Designing a nanobody against a VapC family toxin

A binder at this site must cover a largely nonpolar helical surface while accommodating the charged side chains and strand backbone beside it. The target is a bacterial VapC family toxin from a type II toxin-antitoxin system, and the binder is a 117-residue nanobody.

Target sequence: MFAEVITYAELVEITESALQLRQAYIDYGVVTQKSMLDGLHVALASVAGCTMIVSWNFKHIVHFQKIPLYRAINVIKGYSQLDIYSPLEVINYEG

Starting nanobody: QVQLQESGGGLVQPGGSLRLSCAASGSIPSDYTMGWYRQAPGKQREPVAISADEILILYAEPVKGRFTISRDNAQNKVYLQMNSLKPEDTAVYYCWLDQYLIGRVSWGQGTQVTVSS

Predicted starting complex, target first:
Amino acid sequence: MFAEVITYAELVEITESALQLRQAYIDYGVVTQKSMLDGLHVALASVAGCTMIVSWNFKHIVHFQKIPLYRAINVIKGYSQLDIYSPLEVINYEG
Amino acid sequence: QVQLQESGGGLVQPGGSLRLSCAASGSIPSDYTMGWYRQAPGKQREPVAISADEILILYAEPVKGRFTISRDNAQNKVYLQMNSLKPEDTAVYYCWLDQYLIGRVSWGQGTQVTVSS
Repeated sequence: MFAEVITYAELVEITESALQLRQAYIDYGVVTQKSMLDGLHVALASVAGCTMIVSWNFKHIVHFQKIPLYRAINVIKGYSQLDIYSPLEVINYEG
Repeated sequence: QVQLQESGGGLVQPGGSLRLSCAASGSIPSDYTMGWYRQAPGKQREPVAISADEILILYAEPVKGRFTISRDNAQNKVYLQMNSLKPEDTAVYYCWLDQYLIGRVSWGQGTQVTVSS
């Protein structure tokens, strides 16, 4: 694991790029008002160059219908193709 | 394994048109995205068009309005109609398939498109 020191200018660039990428997710209809935070997390991971999100932070969130859409938008916008998983989707709780 | 075979490349004059085809064969899953990348001499391979699901079709900015991707899911084929071709479109065009549930990407061998006077 890298320990990485991020300057203020790098943080601003990552945040601005992530907001632009999330706007693309919104424009294509993948992210809605209910999923704005989810979209931001995917966008931040994509811009920062992550190859996978393991989603303790996406408790109710990973929809199989959205995976190909996020990945396609990332490709066209020049960002990483993320593998997006939720450990909670593997655990089947019947309430 | 999925295997991809492109066809339809060639030499064309500026303003001309070409249609590329790509057929997928082998162990094809039910859940996949198909698309096209290209690589010009001395440049990195770049995305051109992606058909992600039947609803979401995406184009790189330089080709919007000129190129059209379409898909025949019954035959596991993808097509790229390229109109109003420019010398800048000269590249090897690669078919691409994303098995997004397992994170596996497959590439074709490529087909050359040359746009020249």

Every structure and every effect on binding here is computed rather than measured. Numbering is sequential along each chain, with no antibody scheme, and all changes are in the binder.

Initially, binder Ile50, Leu56 and Leu58 in CDR2 cover the helical surface. In CDR3, Asp98 forms a salt bridge with target Arg71, while Tyr100 rests against target Ile67, Pro68 and Arg71. This design is the first running best, and each trial builds on the current one.

Does p.Leu58Phe/p.Tyr100Phe reduce affinity for the target? Yes, predicted affinity decreases. Leu58 had nestled among target Tyr28, Ala72, Ile73 and Ile76, and the variant cannot be placed reliably. A ring may fit poorly there, but the loss of Tyr100's hydroxyl could also matter.

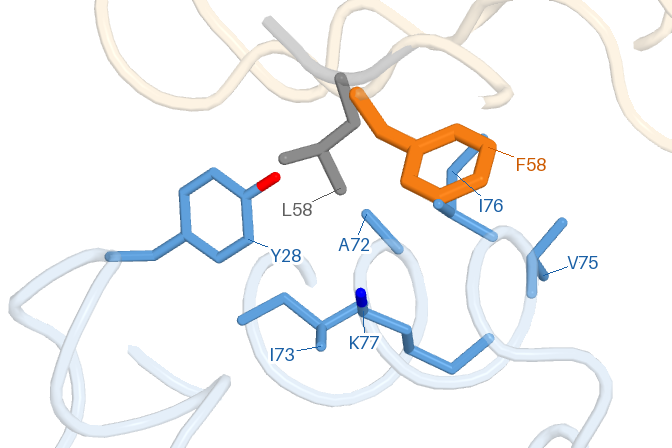
The p.Leu58Phe change is overlaid on the earlier pose near target Tyr28 and Ile76, with the old side chain gray, the new orange and target residues blue. Only one of the repeated predictions is pictured each time, with dashes for its possible hydrogen bonds; the text goes by what most predictions agree on, which may be fewer bonds.

Is the p.Ala52Gly variant a poorer binder than the running best? Yes, it is predicted to be poorer. Ala52 in CDR2 had grazed target Pro68, Leu69 and Ala72. The new pose is uncertain, but removing the methyl group may cost packing or loosen the loop.

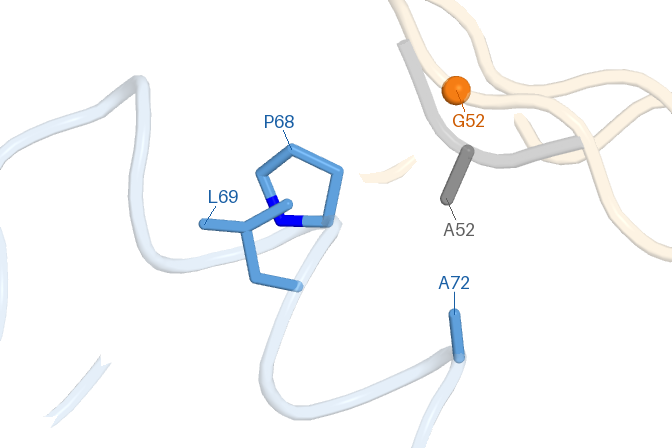
The p.Ala52Gly change appears beside target Pro68, Leu69 and Ala72.

Might p.Leu58Tyr make this a weaker binder? Yes, weaker binding is predicted. No dependable pose emerges, though this lone substitution suggests that leucine's niche between target Tyr28 and Ile76 suits a branched aliphatic group better than a larger, polar-tipped ring.

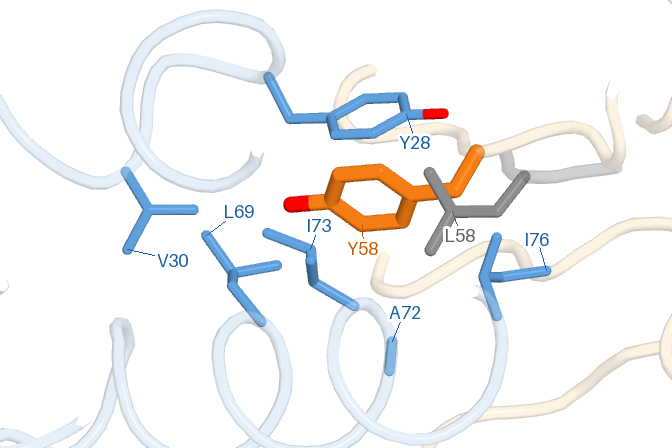
The p.Leu58Tyr change appears among target Tyr28, Ala72, Ile73 and Ile76.

Does p.Gly103Arg raise binding? It does in the prediction, and the variant becomes the running best. Gly103 in CDR3 had only brushed target Arg71 and Asp83. Arginine lies against target Tyr85 and forms a salt bridge with target Glu89, so its reach probably recruits unused surface. Binder Tyr100 also trades contact with target Pro68 for a hydrogen bond to the target's Ile84 backbone.

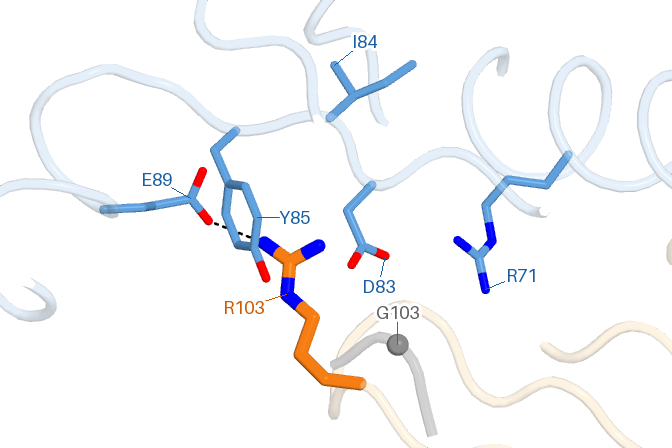
The p.Gly103Arg change appears near target Asp83, Tyr85 and Glu89.

Does p.Ala52Val/p.Asp53Thr raise, lower or preserve binding? It raises predicted binding, and both CDR2 changes carry forward. Valine settles against target Pro68 and Leu69, where alanine offered little contact, while position 53 makes no lasting contact either way. Binder Arg103 takes over Tyr100's hydrogen bond to target Ile84, and Tyr100 regains target Pro68. Fuller nonpolar packing is a plausible cause, though neither change is tested alone.

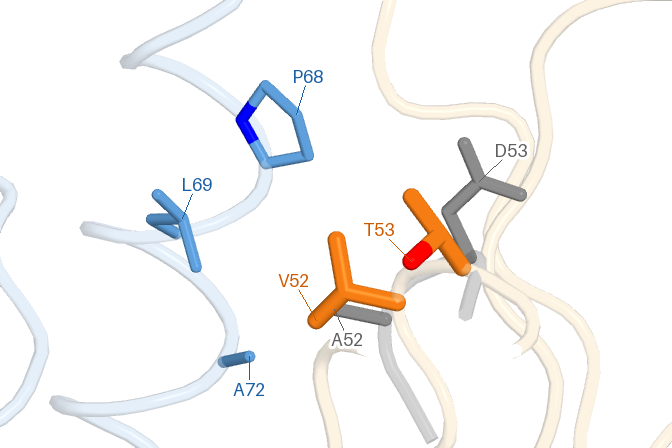
The p.Ala52Val/p.Asp53Thr changes appear with target Pro68, Leu69 and Ala72.

Does the p.Val52Phe/p.Leu58His variant lose affinity? Yes, predicted affinity falls sharply, and the pose is unresolved. Phenylalanine may overfill valine's place against target Pro68 and Leu69, while histidine brings polarity to leucine's greasy niche. Either could be responsible.

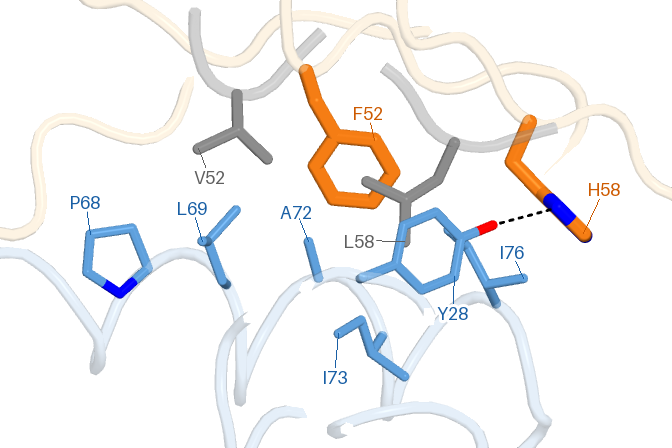
The p.Val52Phe/p.Leu58His changes appear with target Tyr28, Pro68, Leu69 and Ile76.

Does p.Leu58Tyr/p.Arg103Ile reduce affinity? Yes, computed affinity drops greatly, leaving no trustworthy pose. Tyrosine at 58 is already unfavorable alone, and isoleucine's short side chain cannot reproduce arginine's salt bridge to target Glu89, which may compound the loss.

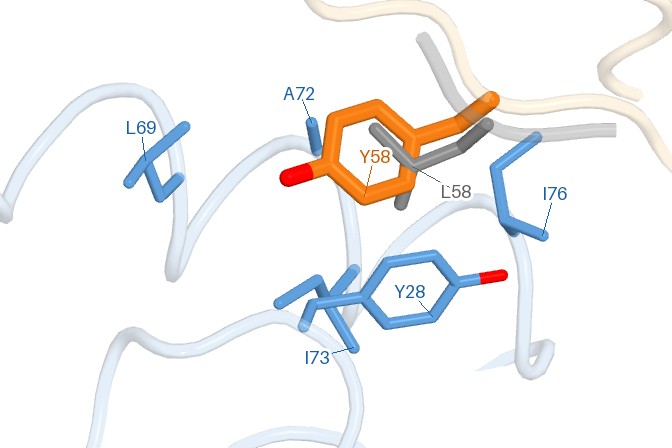
The p.Leu58Tyr change appears near target Tyr28, Leu69 and Ile73.

Is p.Ile50Leu/p.Asp98Ser a poorer binder than the running best? Yes, it is predicted to be far poorer, and its placement is uncertain. Ile50 had rested on target Ala72 and Ile76, while Asp98 paired with target Arg71 and hydrogen-bonded to target Gln81. Serine lacks the charge for that pairing, and leucine's different branching may disturb the packing.

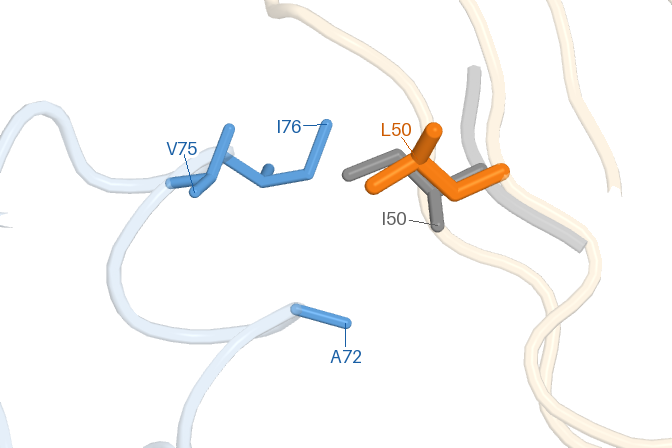
The p.Ile50Leu change appears beside target Ala72, Val75 and Ile76.

Might p.Leu56Phe/p.Asp98Thr weaken binding? Yes, modelled binding is much weaker. Leu56 had only skimmed target Leu69, whereas phenylalanine lies against target Tyr28, Val30 and Leu69. Threonine, however, loses aspartate's links to target Arg71 and Gln81. Added nonpolar contact apparently cannot compensate for those polar interactions.

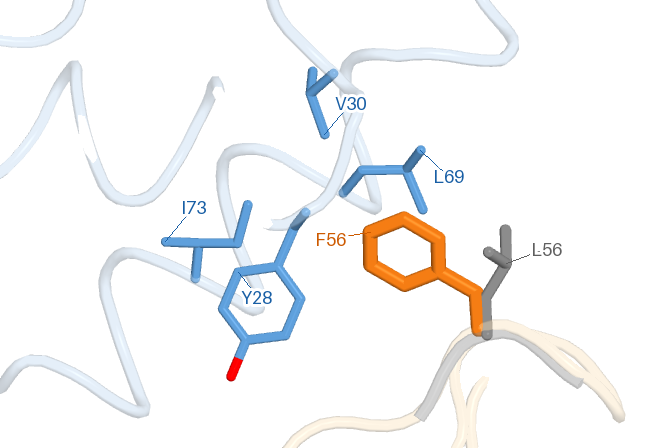
The p.Leu56Phe change appears among target Tyr28, Val30 and Leu69.

Does p.Leu58Met/p.Tyr100Val raise binding? It doesn't; it lowers predicted binding. Methionine keeps leucine's partners, but valine loses tyrosine's contact with target Arg71. Binder Val52 also loses target Pro68, and binder Arg103 loses target Asp83. Removing the ring may thin the interface, although methionine's flexibility could carry its own cost.

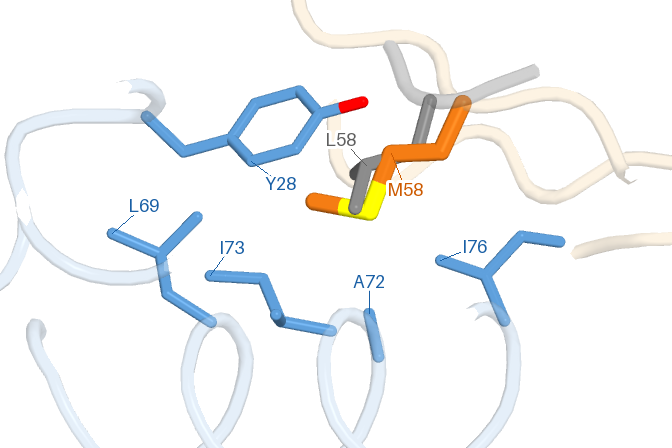
The p.Leu58Met change appears among target Tyr28, Ala72, Ile73 and Ile76.

Does p.Tyr59His/p.Tyr100Trp raise, lower or preserve binding? It roughly preserves predicted binding, so the running best stays. Either residue at CDR2 position 59 just grazes target Ile76. Tryptophan keeps tyrosine's partners and adds target Phe64, suggesting room for a larger ring at 100, with no net benefit in this pairing.

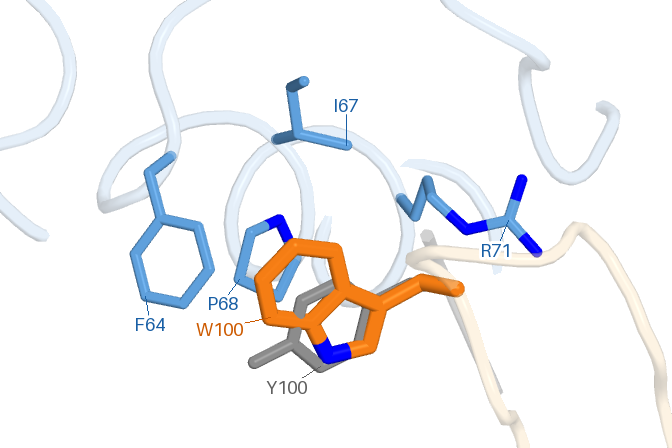
The p.Tyr100Trp change appears with target Phe64, Ile67, Pro68 and Arg71.

Does the p.Asp31Leu/p.Ile55Glu variant lose affinity? No, it gains predicted affinity and becomes the running best. In CDR1, leucine lightly touches target Phe64, where aspartate had no stable contact. Position 55 in CDR2 has no steady partner before or after. Glutamate may suit an exposed position better than isoleucine, but the contacts do not explain the gain.

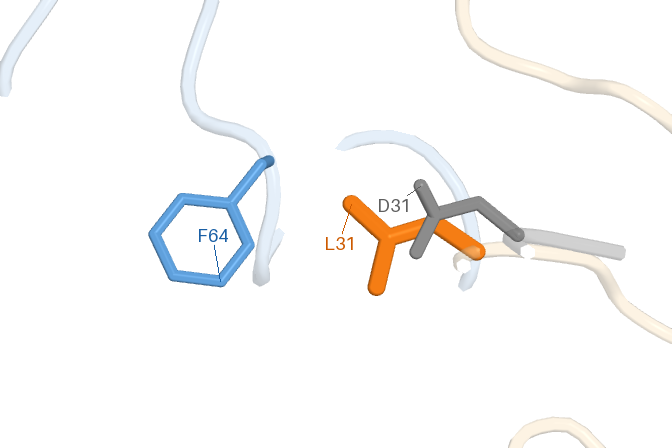
The p.Asp31Leu change appears near target Phe64.

Does p.Leu31Trp/p.Asp98Ala reduce affinity? Yes, expected affinity decreases steeply, and no reliable pose is found. Alanine cannot maintain aspartate's bonds to target Arg71 and Gln81, echoing the other losses at 98. Tryptophan might also be too bulky beside target Phe64.

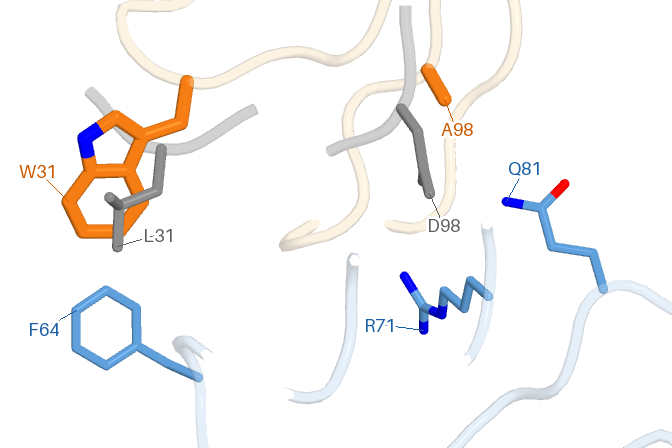
The p.Leu31Trp/p.Asp98Ala changes appear with target Phe64, Arg71 and Gln81.

Is p.Leu58Tyr/p.Tyr59Lys a poorer binder than the running best? Yes, far poorer in the prediction. Tyr58 retains leucine's partners and adds target Leu69, which binder Leu56 relinquishes. Position 59 still only brushes target Ile76. These contacts hardly explain so large a loss, though touching more residues need not mean fitting them better.

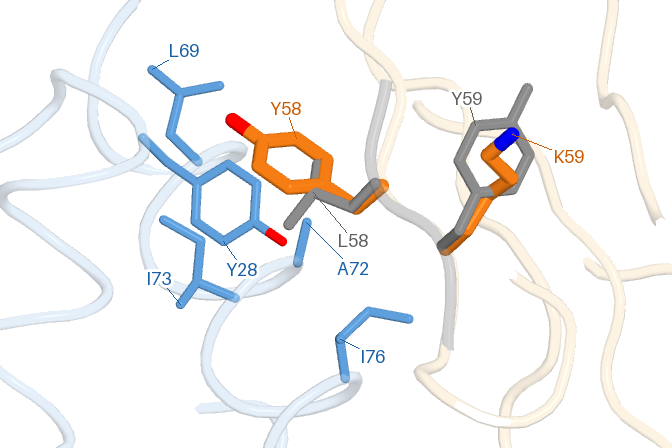
The p.Leu58Tyr/p.Tyr59Lys changes appear with target Tyr28, Leu69 and Ile76.

Might p.Leu58Tyr/p.Tyr100Val make a weaker binder? Yes, a much weaker one is predicted, with its position on the target unclear. Leucine's fit beside target Tyr28 and the ring covering target Ile67, Pro68 and Arg71 are both replaced, so two neighboring patches may suffer together.

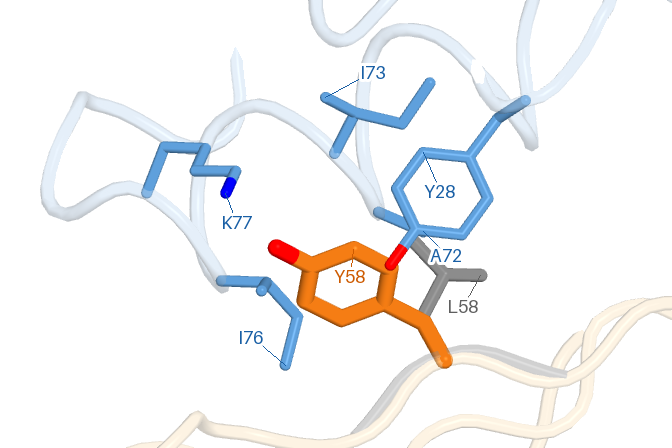
The p.Leu58Tyr change is overlaid on the earlier pose near target Tyr28, Ile73 and Ile76.

Does p.Gln99Glu/p.Arg103Met raise binding? It does in the model, and both CDR3 changes carry forward. Methionine gives up arginine's salt bridge to target Glu89 and hydrogen bond to target Ile84, instead lying across target Arg71, Asp83, Ile84 and Tyr85. A flexible nonpolar chain may suit this surface, since even charged residues offer hydrocarbon segments. Position 99 has no steady contact either way, but its new charge could contribute.

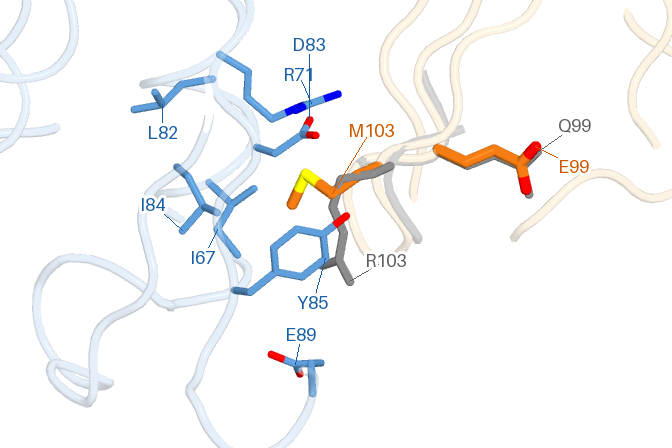
The p.Gln99Glu/p.Arg103Met changes appear with target Arg71, Asp83, Ile84 and Tyr85.

Does p.Leu56Thr/p.Val105Gln raise, lower or preserve binding? It preserves computed binding, more or less, and neither change is kept. Threonine loosens leucine's contact with target Leu69, while glutamine in CDR3 turns a glancing contact with target Gln81 into a hydrogen bond. The effects may cancel, or both may be small.

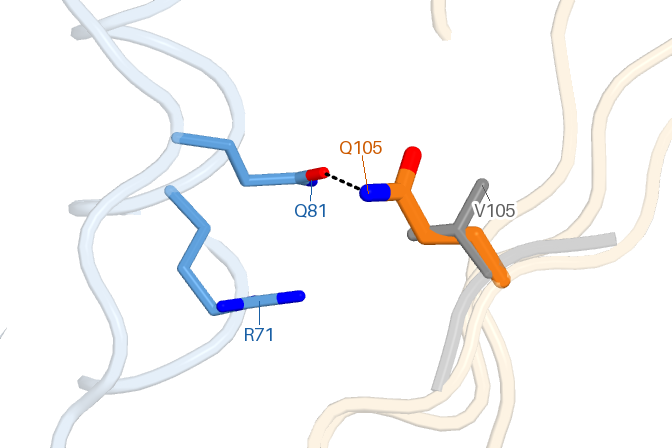
The p.Val105Gln change appears beside target Arg71 and Gln81.

Does the p.Leu31His/p.Leu58Ser variant lose affinity? Yes, predicted affinity falls. Serine touches and hydrogen-bonds to target Tyr28 but abandons target Ala72, Ile73 and Ile76, while histidine loses the light contact with target Phe64. The hydrogen bond seems a poor exchange for buried nonpolar surface.

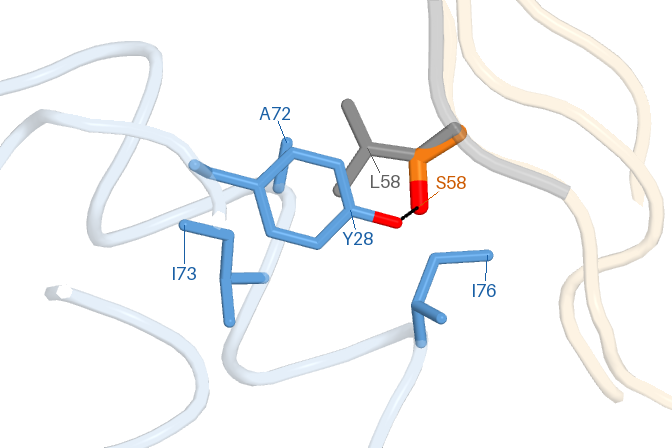
The p.Leu58Ser change appears among target Tyr28, Ala72, Ile73 and Ile76.

Does p.Trp96Thr/p.Met103Tyr reduce affinity? Yes, modelled affinity decreases. Tyrosine keeps methionine's partners, adding target Ile67 and a hydrogen bond to the target's Ile84 backbone. Threonine in CDR3 loses only a faint contact with target Gln81. The contacts leave the decline unexplained; perhaps Trp96 supports the loop's shape.

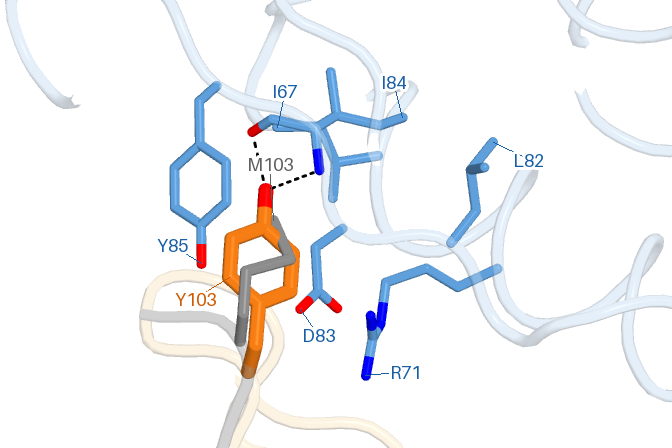
The p.Met103Tyr change appears with target Ile67, Arg71, Ile84 and Tyr85.

The overall best is p.Asp31Leu/p.Ala52Val/p.Asp53Thr/p.Ile55Glu/p.Gln99Glu/p.Gly103Met. It is predicted to bind far better than the start, with a confidently modelled interface.

Final nanobody: QVQLQESGGGLVQPGGSLRLSCAASGSIPSLYTMGWYRQAPGKQREPVAISVTEELILYAEPVKGRFTISRDNAQNKVYLQMNSLKPEDTAVYYCWLDEYLIMRVSWGQGTQVTVSS

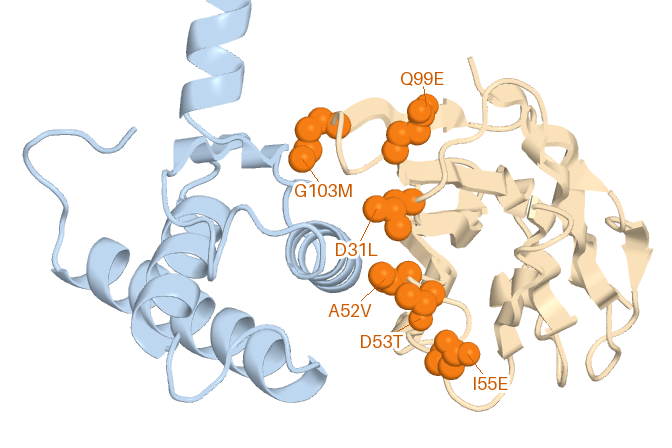
The final complex shows the target in pale blue, the binder in pale orange and side chains differing from the start as orange spheres.

The predictions favor aliphatic side chains on the target's helical surface: binder Leu58 among target Tyr28, Ala72, Ile73 and Ile76, supported by binder Ile50, with binder Val52 on target Pro68 and Leu69. In CDR3 they favor aspartate at 98 for target Arg71 and Gln81, tyrosine or tryptophan at 100 over target Ile67 and Pro68, and a long, flexible side chain at 103, such as methionine or arginine, reaching target Tyr85.

They argue against glycine at 52, tyrosine at 58 and, on evidence from paired changes only, other replacements of Leu58, a bulky ring at 52 or removal of the charge at 98. Extra contacts alone do not ensure better predicted binding.